Researcher: The target is a ribonuclease P protein component from Candidatus Roizmanbacteria: MLPKHYRLAGHRIPTLIRSGKRVSNHLVSLVYQPTCLPAGRQPTTITVIVPVRLSKKAVERNRTRRLLREAIHQHLAHLEHGYEVIVMARKILKDEKLTDILSDTTESLQNAGLLK

The starting nanobody is: QVQLVESGGGLVQAGGSLRLSCAVSGRTSNTFAVGWFRQAPGKEREFVATILWNTGLPLYADSVKGRFTISRDTAKNMVFLQMNSLKIEDTALYYCAVPERSRRFRLLSASSYDYWGQGTQVTVSS

In silico complex, binder last:
Amino acid sequence: MLPKHYRLAGHRIPTLIRSGKRVSNHLVSLVYQPTCLPAGRQPTTITVIVPVRLSKKAVERNRTRRLLREAIHQHLAHLEHGYEVIVMARKILKDEKLTDILSDTTESLQNAGLLK
Amino acid sequence: QVQLVESGGGLVQAGGSLRLSCAVSGRTSNTFAVGWFRQAPGKEREFVATILWNTGLPLYADSVKGRFTISRDTAKNMVFLQMNSLKIEDTALYYCAVPERSRRFRLLSASSYDYWGQGTQVTVSS
Repeated sequence: MLPKHYRLAGHRIPTLIRSGKRVSNHLVSLVYQPTCLPAGRQPTTITVIVPVRLSKKAVERNRTRRLLREAIHQHLAHLEHGYEVIVMARKILKDEKLTDILSDTTESLQNAGLLK
Repeated sequence: QVQLVESGGGLVQAGGSLRLSCAVSGRTSNTFAVGWFRQAPGKEREFVATILWNTGLPLYADSVKGRFTISRDTAKNMVFLQMNSLKIEDTALYYCAVPERSRRFRLLSASSYDYWGQGTQVTVSS
């Protein structure tokens, strides 16, 4: 699990999906936007979604979610402040090595301008 | 214009260590990452490690993880590759490289890197 203060509030997800900016890579897509909060530089909040359409099997979706969370955890100290971010799985992760997952998420965050 | 100069290669016994340096001159906003690649005779260039310039976040090939450490010194515009527990399979010409401007790129693919040094030879003997 990601640390609590980095977790995107669930009620924010529908709004972000509707109106957020998007960047797509091979394993993930990002949906993101600046936070509306006016005070200071707030930490970015982030969550991982593995859509049900990718697999009927909860075990596969849960494993994919866990792997993506591990990759995102490496980025937490390096995120630009003041964003809301969804990391959407584009496929079920089966044979991908951790390096492939980390490179895909790094490329996505860099292309979105979300890394310091 | 970005220029890259590698140094620190040499001959070392298996199990030994070497530290490679890459001097990066002419850096712009395009130099958001610096990668190390290697090429053994008769093989294609292979990803070794890369580092994001601004954050210092490293990525490693599985074959070198735990043995190699990439780092950078932003004040000196230098990137380093500390290579420990060297194996005969690590013998190669080692290059540092930087990618073209921020657009879709593949951190692990040599084809995404546009500026290359001349390389420094690492030879590991038994």

Where does it sit?

Modeller: Mainly on the target's helical stretch from L98 to N111, with H78 and K116 in nearby loops. Numbering runs sequentially along each chain, without an antibody scheme. Every structure and binding effect here is a computed prediction, not a measurement.

Researcher: The first trial on the nanobody is F32->L + E100->A + S102->P, in CDR1 and CDR3. How does it fare?

Modeller: It scores below the starting design, which stays the parent. L32 still rests against target Q110, and neither CDR3 position has a steady contact before or after. Binder L108 loses target T99, perhaps because the loop shifts.

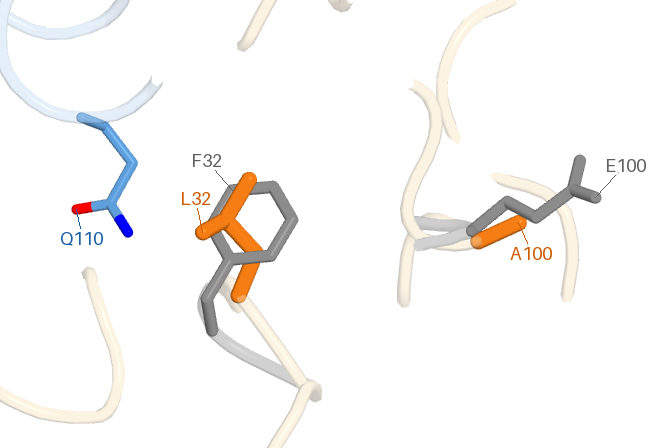
F32->L and E100->A with target Q110; old side chains are gray, new ones orange and target residues blue. Only one of the repeated predictions is pictured each time, with dashes for its possible hydrogen bonds; the discussion ignores those that don't recur across predictions.

Researcher: What about P58->A in CDR2, with P99->L + S102->G in CDR3?

Modeller: This is predicted to strengthen binding and becomes the parent. Contacts hardly explain it: A58 only grazes target L102, and the other two make no steady contact. Removing prolines and adding glycine may let the loops settle more comfortably.

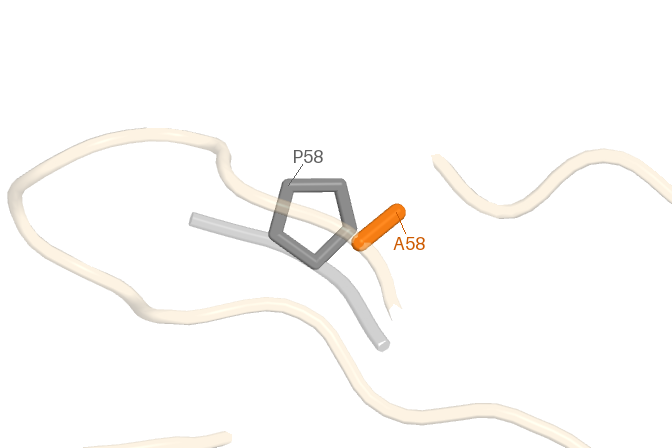
P58->A, with no target residue close enough to draw.

Researcher: And N54->M + L57->F + L107->Q?

Modeller: It scores far below the parent, with no reliable pose. In the parent, CDR2's N54 brushes target K116, and L57 brushes target Q74, H75 and T106. CDR3's L107 lies against target T106 and E107, hydrogen-bonding to E107 through its backbone. Polar glutamine may suit that spot poorly, but the mutations cannot be separated.

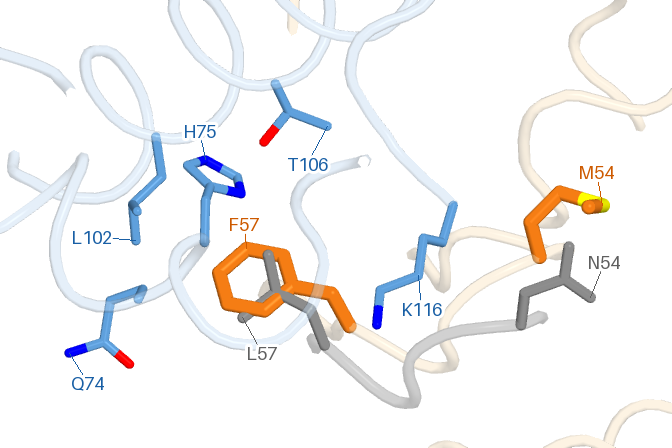
L57->F and N54->M with target Q74, H75, T106 and K116.

Researcher: What does A58->L + L107->F do?

Modeller: That is expected to be a much weaker binder, and its placement is uncertain. Both side chains grow, so crowding near target L102, T106 and E107 is plausible.

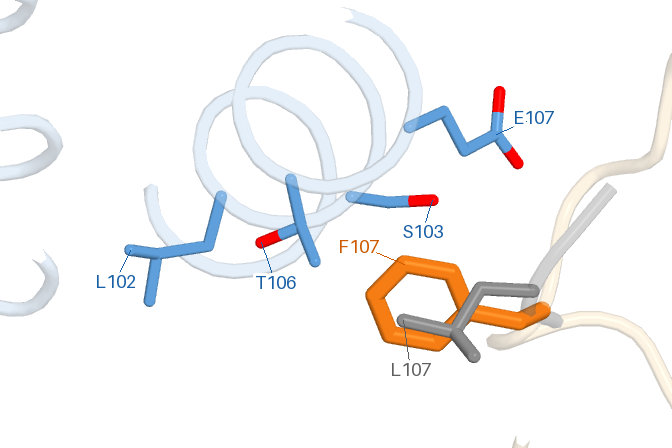
L107->F with target L102, S103, T106 and E107.

Researcher: How about N54->Q + R101->Y + F105->S?

Modeller: It is far inferior by the score, without a dependable pose. N54 and CDR3's R101 touch the target only lightly in the parent, whereas F105 lies against target E107 and Q110. Losing that broad ring is a plausible cause.

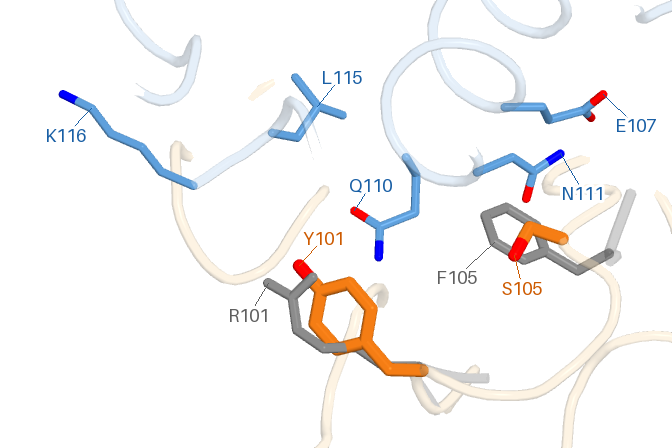
F105->S and R101->Y, laid onto the parent's pose, with target E107, Q110 and K116.

Researcher: Then T55->F in CDR2 and R103->G in CDR3?

Modeller: The pair scores about level with the parent, which is retained. F55 keeps threonine's contact with target H78 and adds target L115 and K116, while position 103 skims target N111 either way. Extra contact does not guarantee a predicted gain.

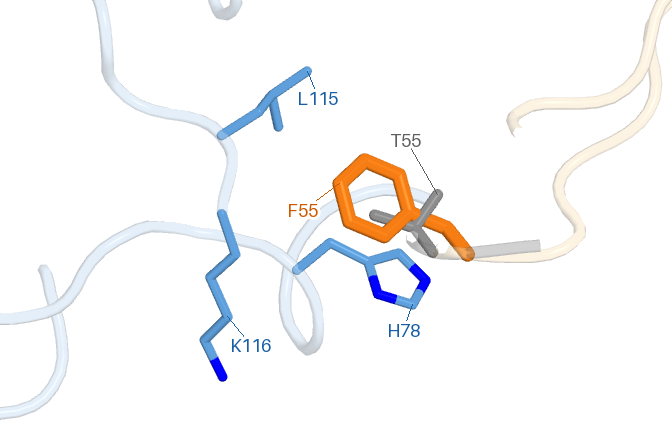
T55->F with target H78, L115 and K116.

Researcher: What happens with A58->V + L107->A?

Modeller: It is predicted to weaken binding sharply. V58 has no steady contact, and A107 merely grazes target S103 and E107, without the backbone hydrogen bond. Despite new contacts elsewhere, binder L52 loses target T106, and framework D62 loses its salt bridge to target K97. Alanine may be too small to seat CDR3.

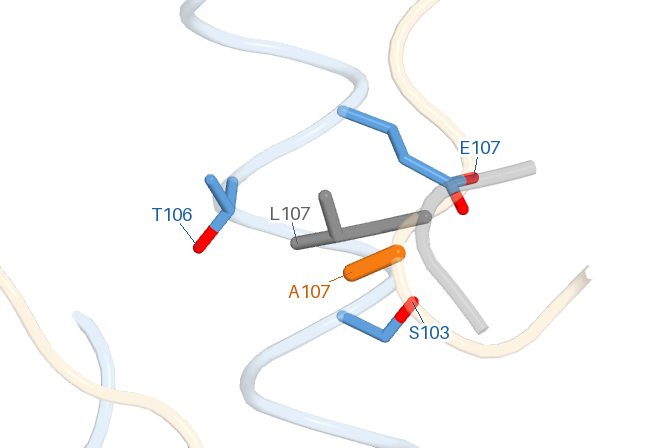
L107->A with target S103, T106 and E107.

Researcher: And F32->L + L59->Q, in CDR1 and CDR2?

Modeller: This scores well below the parent. There, F32 spans target T106, Q110 and L115; leucine reaches only Q110. Q59 keeps leucine's contacts with target L102 and S103, adding hydrogen bonds to T106 and the S103 backbone. These may not repay the cost of burying an amide, though the lost ring could also be responsible.

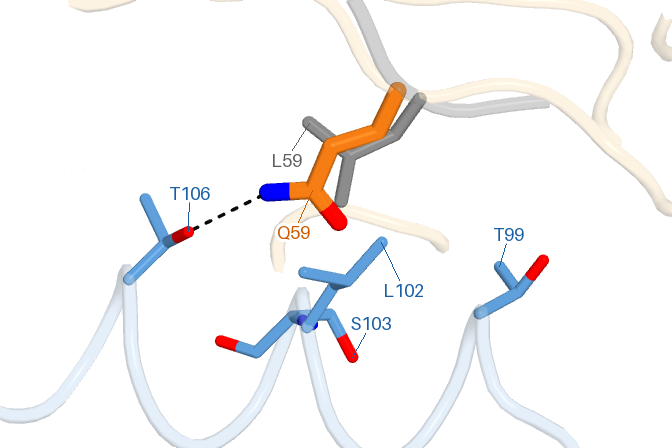
L59->Q with target T99, L102, S103 and T106.

Researcher: What of L59->Y + L107->M?

Modeller: A much weaker binder is expected. Both keep their old contacts, while Y59 adds a hydrogen bond to target T106 and M107 reaches target S103. The contacts do not explain the drop; leucine's shape may simply fit better.

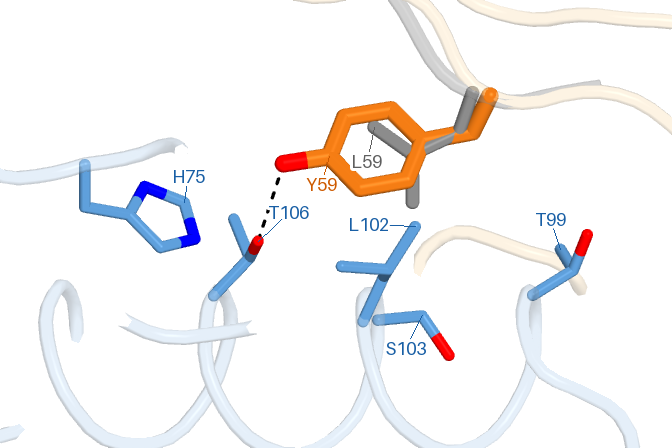
L59->Y with target L102, S103 and T106.

Researcher: How does L57->N + L59->V + F105->S compare?

Modeller: It is markedly inferior by the score, and no trustworthy pose emerges. All three give up hydrophobic surface, in CDR2 near target Q74 and L102, and in CDR3 against target Q110. F105->S again accompanies an uncertain pose, though it is never tested alone.

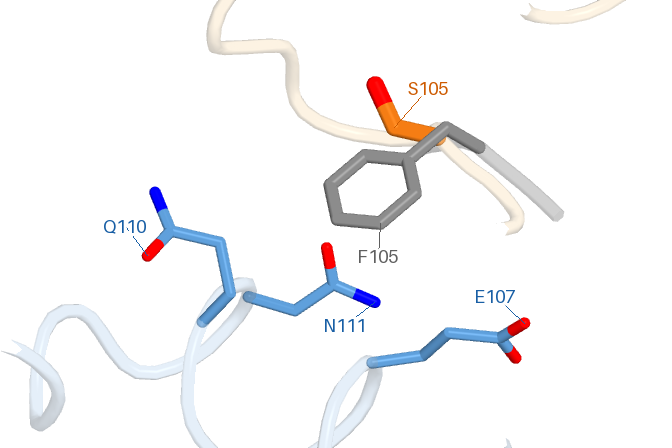
F105->S, laid onto the parent's pose, with target E107, Q110 and N111.

Researcher: What about T55->G + R104->N, in CDR2 and CDR3?

Modeller: It scores above the parent and replaces it. G55 eases off target H78. Position 104 trades arginine's hydrogen bond to the target S24 backbone for one from its own backbone to target N111. Binder N54 now hydrogen-bonds to the target K116 backbone, and binder L57 and L59 gain target Q74 and T99, respectively. Smaller residues may let both loops reseat, but neither mutation earns sole credit.

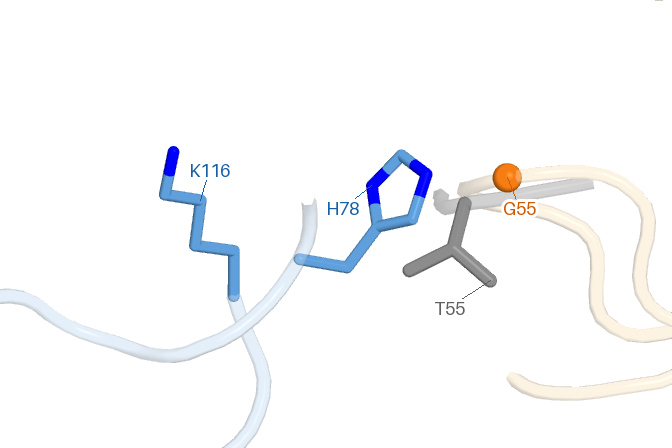
T55->G with target H78 and K116.

Researcher: And G55->T + N104->R + R106->N?

Modeller: That is predicted to weaken binding greatly. The parent's R106, in CDR3, hydrogen-bonds to target N25 and forms a salt bridge with target E107; N106 bonds to target S103 instead. R104 takes over those partners and T55 returns to target H78, but binder N54 and R101 lose their bonds to target K116. The two reversions restore the previous parent, so the size of the drop suggests R106->N adds its own cost.

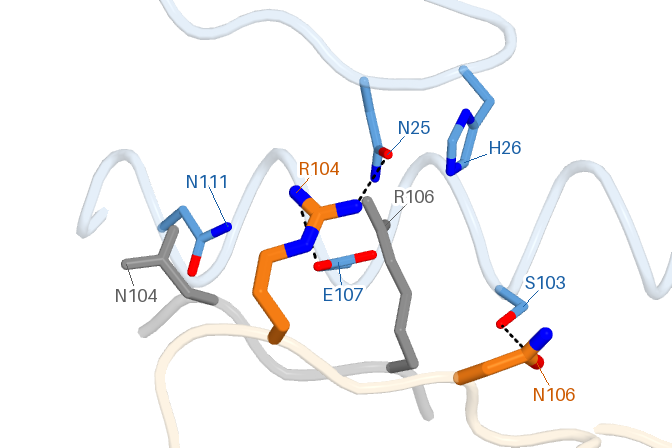
R106->N and N104->R with target N25, S103, E107 and N111.

Researcher: What comes of L57->I + L59->F + L107->D?

Modeller: It scores far below the parent, with no convincing pose. The CDR2 mutations reshape residues touching target Q74, T99, L102 and S103. Aspartate would also put a negative charge beside target E107, where repulsion is likely.

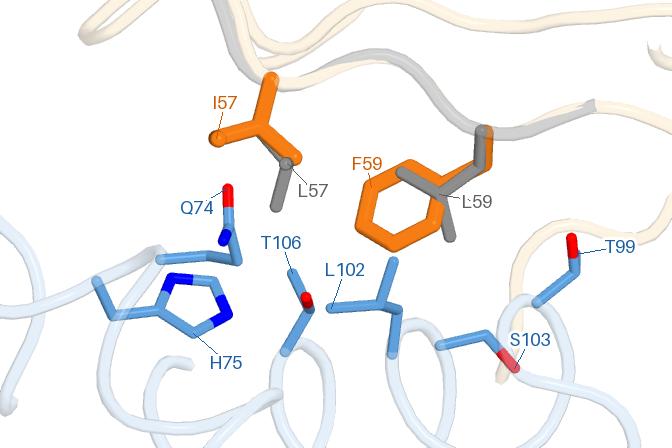
L57->I and L59->F, laid onto the parent's pose, with target Q74, T99, L102 and S103.

Researcher: How about R101->H + L108->T, both in CDR3?

Modeller: This is expected to be a far weaker binder. R101 now hydrogen-bonds to target Q110 and the backbones of target L115 and K116; the shorter histidine just brushes Q110. L108 covers target T99 and S103, while threonine scarcely reaches T99. Either loss could matter.

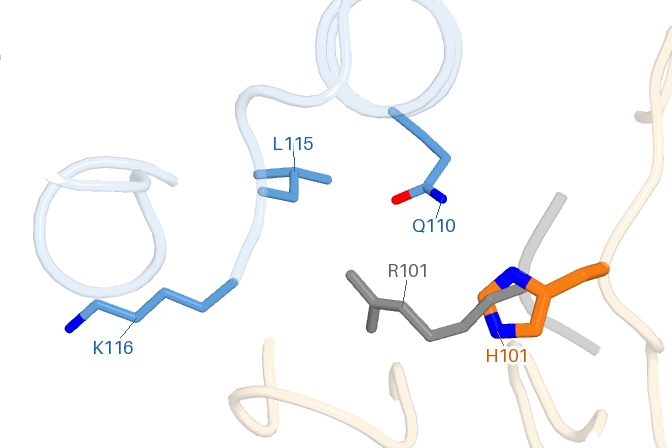
R101->H with target Q110, L115 and K116.

Researcher: And L52->Q in CDR2, with G102->T + R103->H in CDR3?

Modeller: It is inferior by the score. Q52 loosens leucine's contact with target T106, and binder L57 loses target Q74. Position 102 shifts its light touch from target Q110 to N111, which position 103 skims as before. The lost hydrophobic contact seems the likeliest cause.

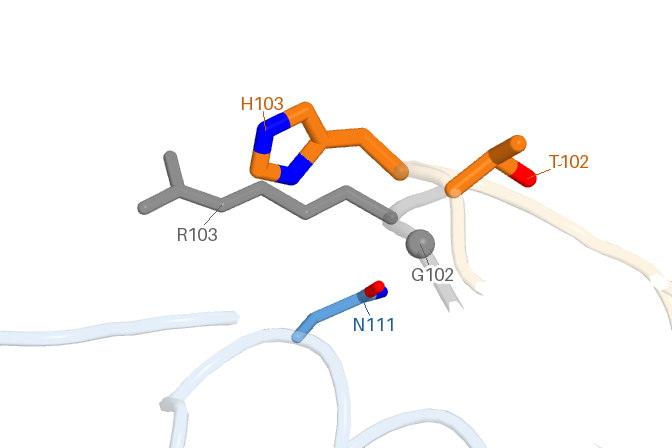
R103->H and G102->T with target N111.

Researcher: What does L59->N + R106->S + L107->S give?

Modeller: Binding is predicted to weaken severely, and the pose is unresolved. Short polar residues replace two leucines lying along the target helix and the arginine paired with target E107, probably removing several supports at once.

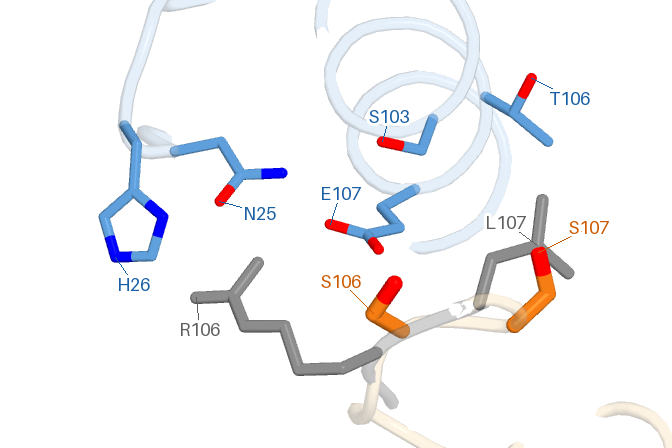
L107->S and R106->S, laid onto the parent's pose, with target N25, S103, T106 and E107.

Researcher: Which design comes out best?

Modeller: The one carrying P58->A + P99->L + S102->G + T55->G + R104->N. It scores far above the start, with a confidently predicted interface. Its sequence is: QVQLVESGGGLVQAGGSLRLSCAVSGRTSNTFAVGWFRQAPGKEREFVATILWNGGLALYADSVKGRFTISRDTAKNMVFLQMNSLKIEDTALYYCAVLERGRNFRLLSASSYDYWGQGTQVTVSS

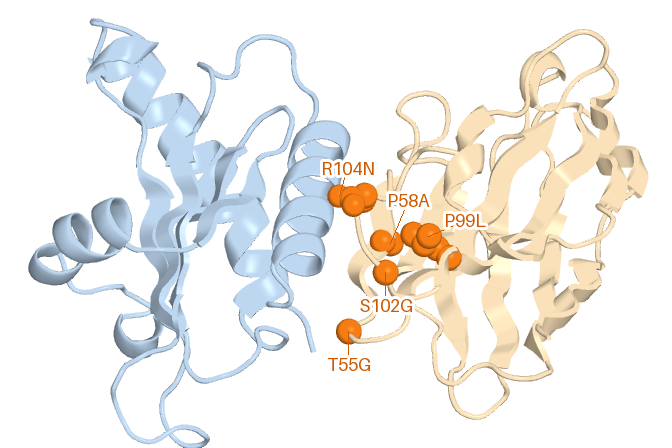
The final complex, with the target pale blue, the binder pale orange and side chains that differ from the start as orange spheres.

Researcher: So what does this target want from a binder?

Modeller: The predictions favor hydrophobic cover along the target helix from T99 to Q110: leucines at binder positions 52, 59, 107 and 108, and phenylalanines at 32 and 105. Even polar target residues offer carbon surfaces to lie against. Around that patch, they favor long hydrogen-bond donors, with binder R106 reaching target N25 and E107, and binder R101 reaching target Q110 and the L115 and K116 backbones. Small residues at binder 55, 58, 102 and 104 feature in the improvements, possibly by helping the loops settle.

The predictions argue against shrinking, enlarging or adding polarity at binder 59 and 107, and against trading hydrophobic fit for extra hydrogen bonds. Because mutations come in groups, these preferences for individual positions remain inferences.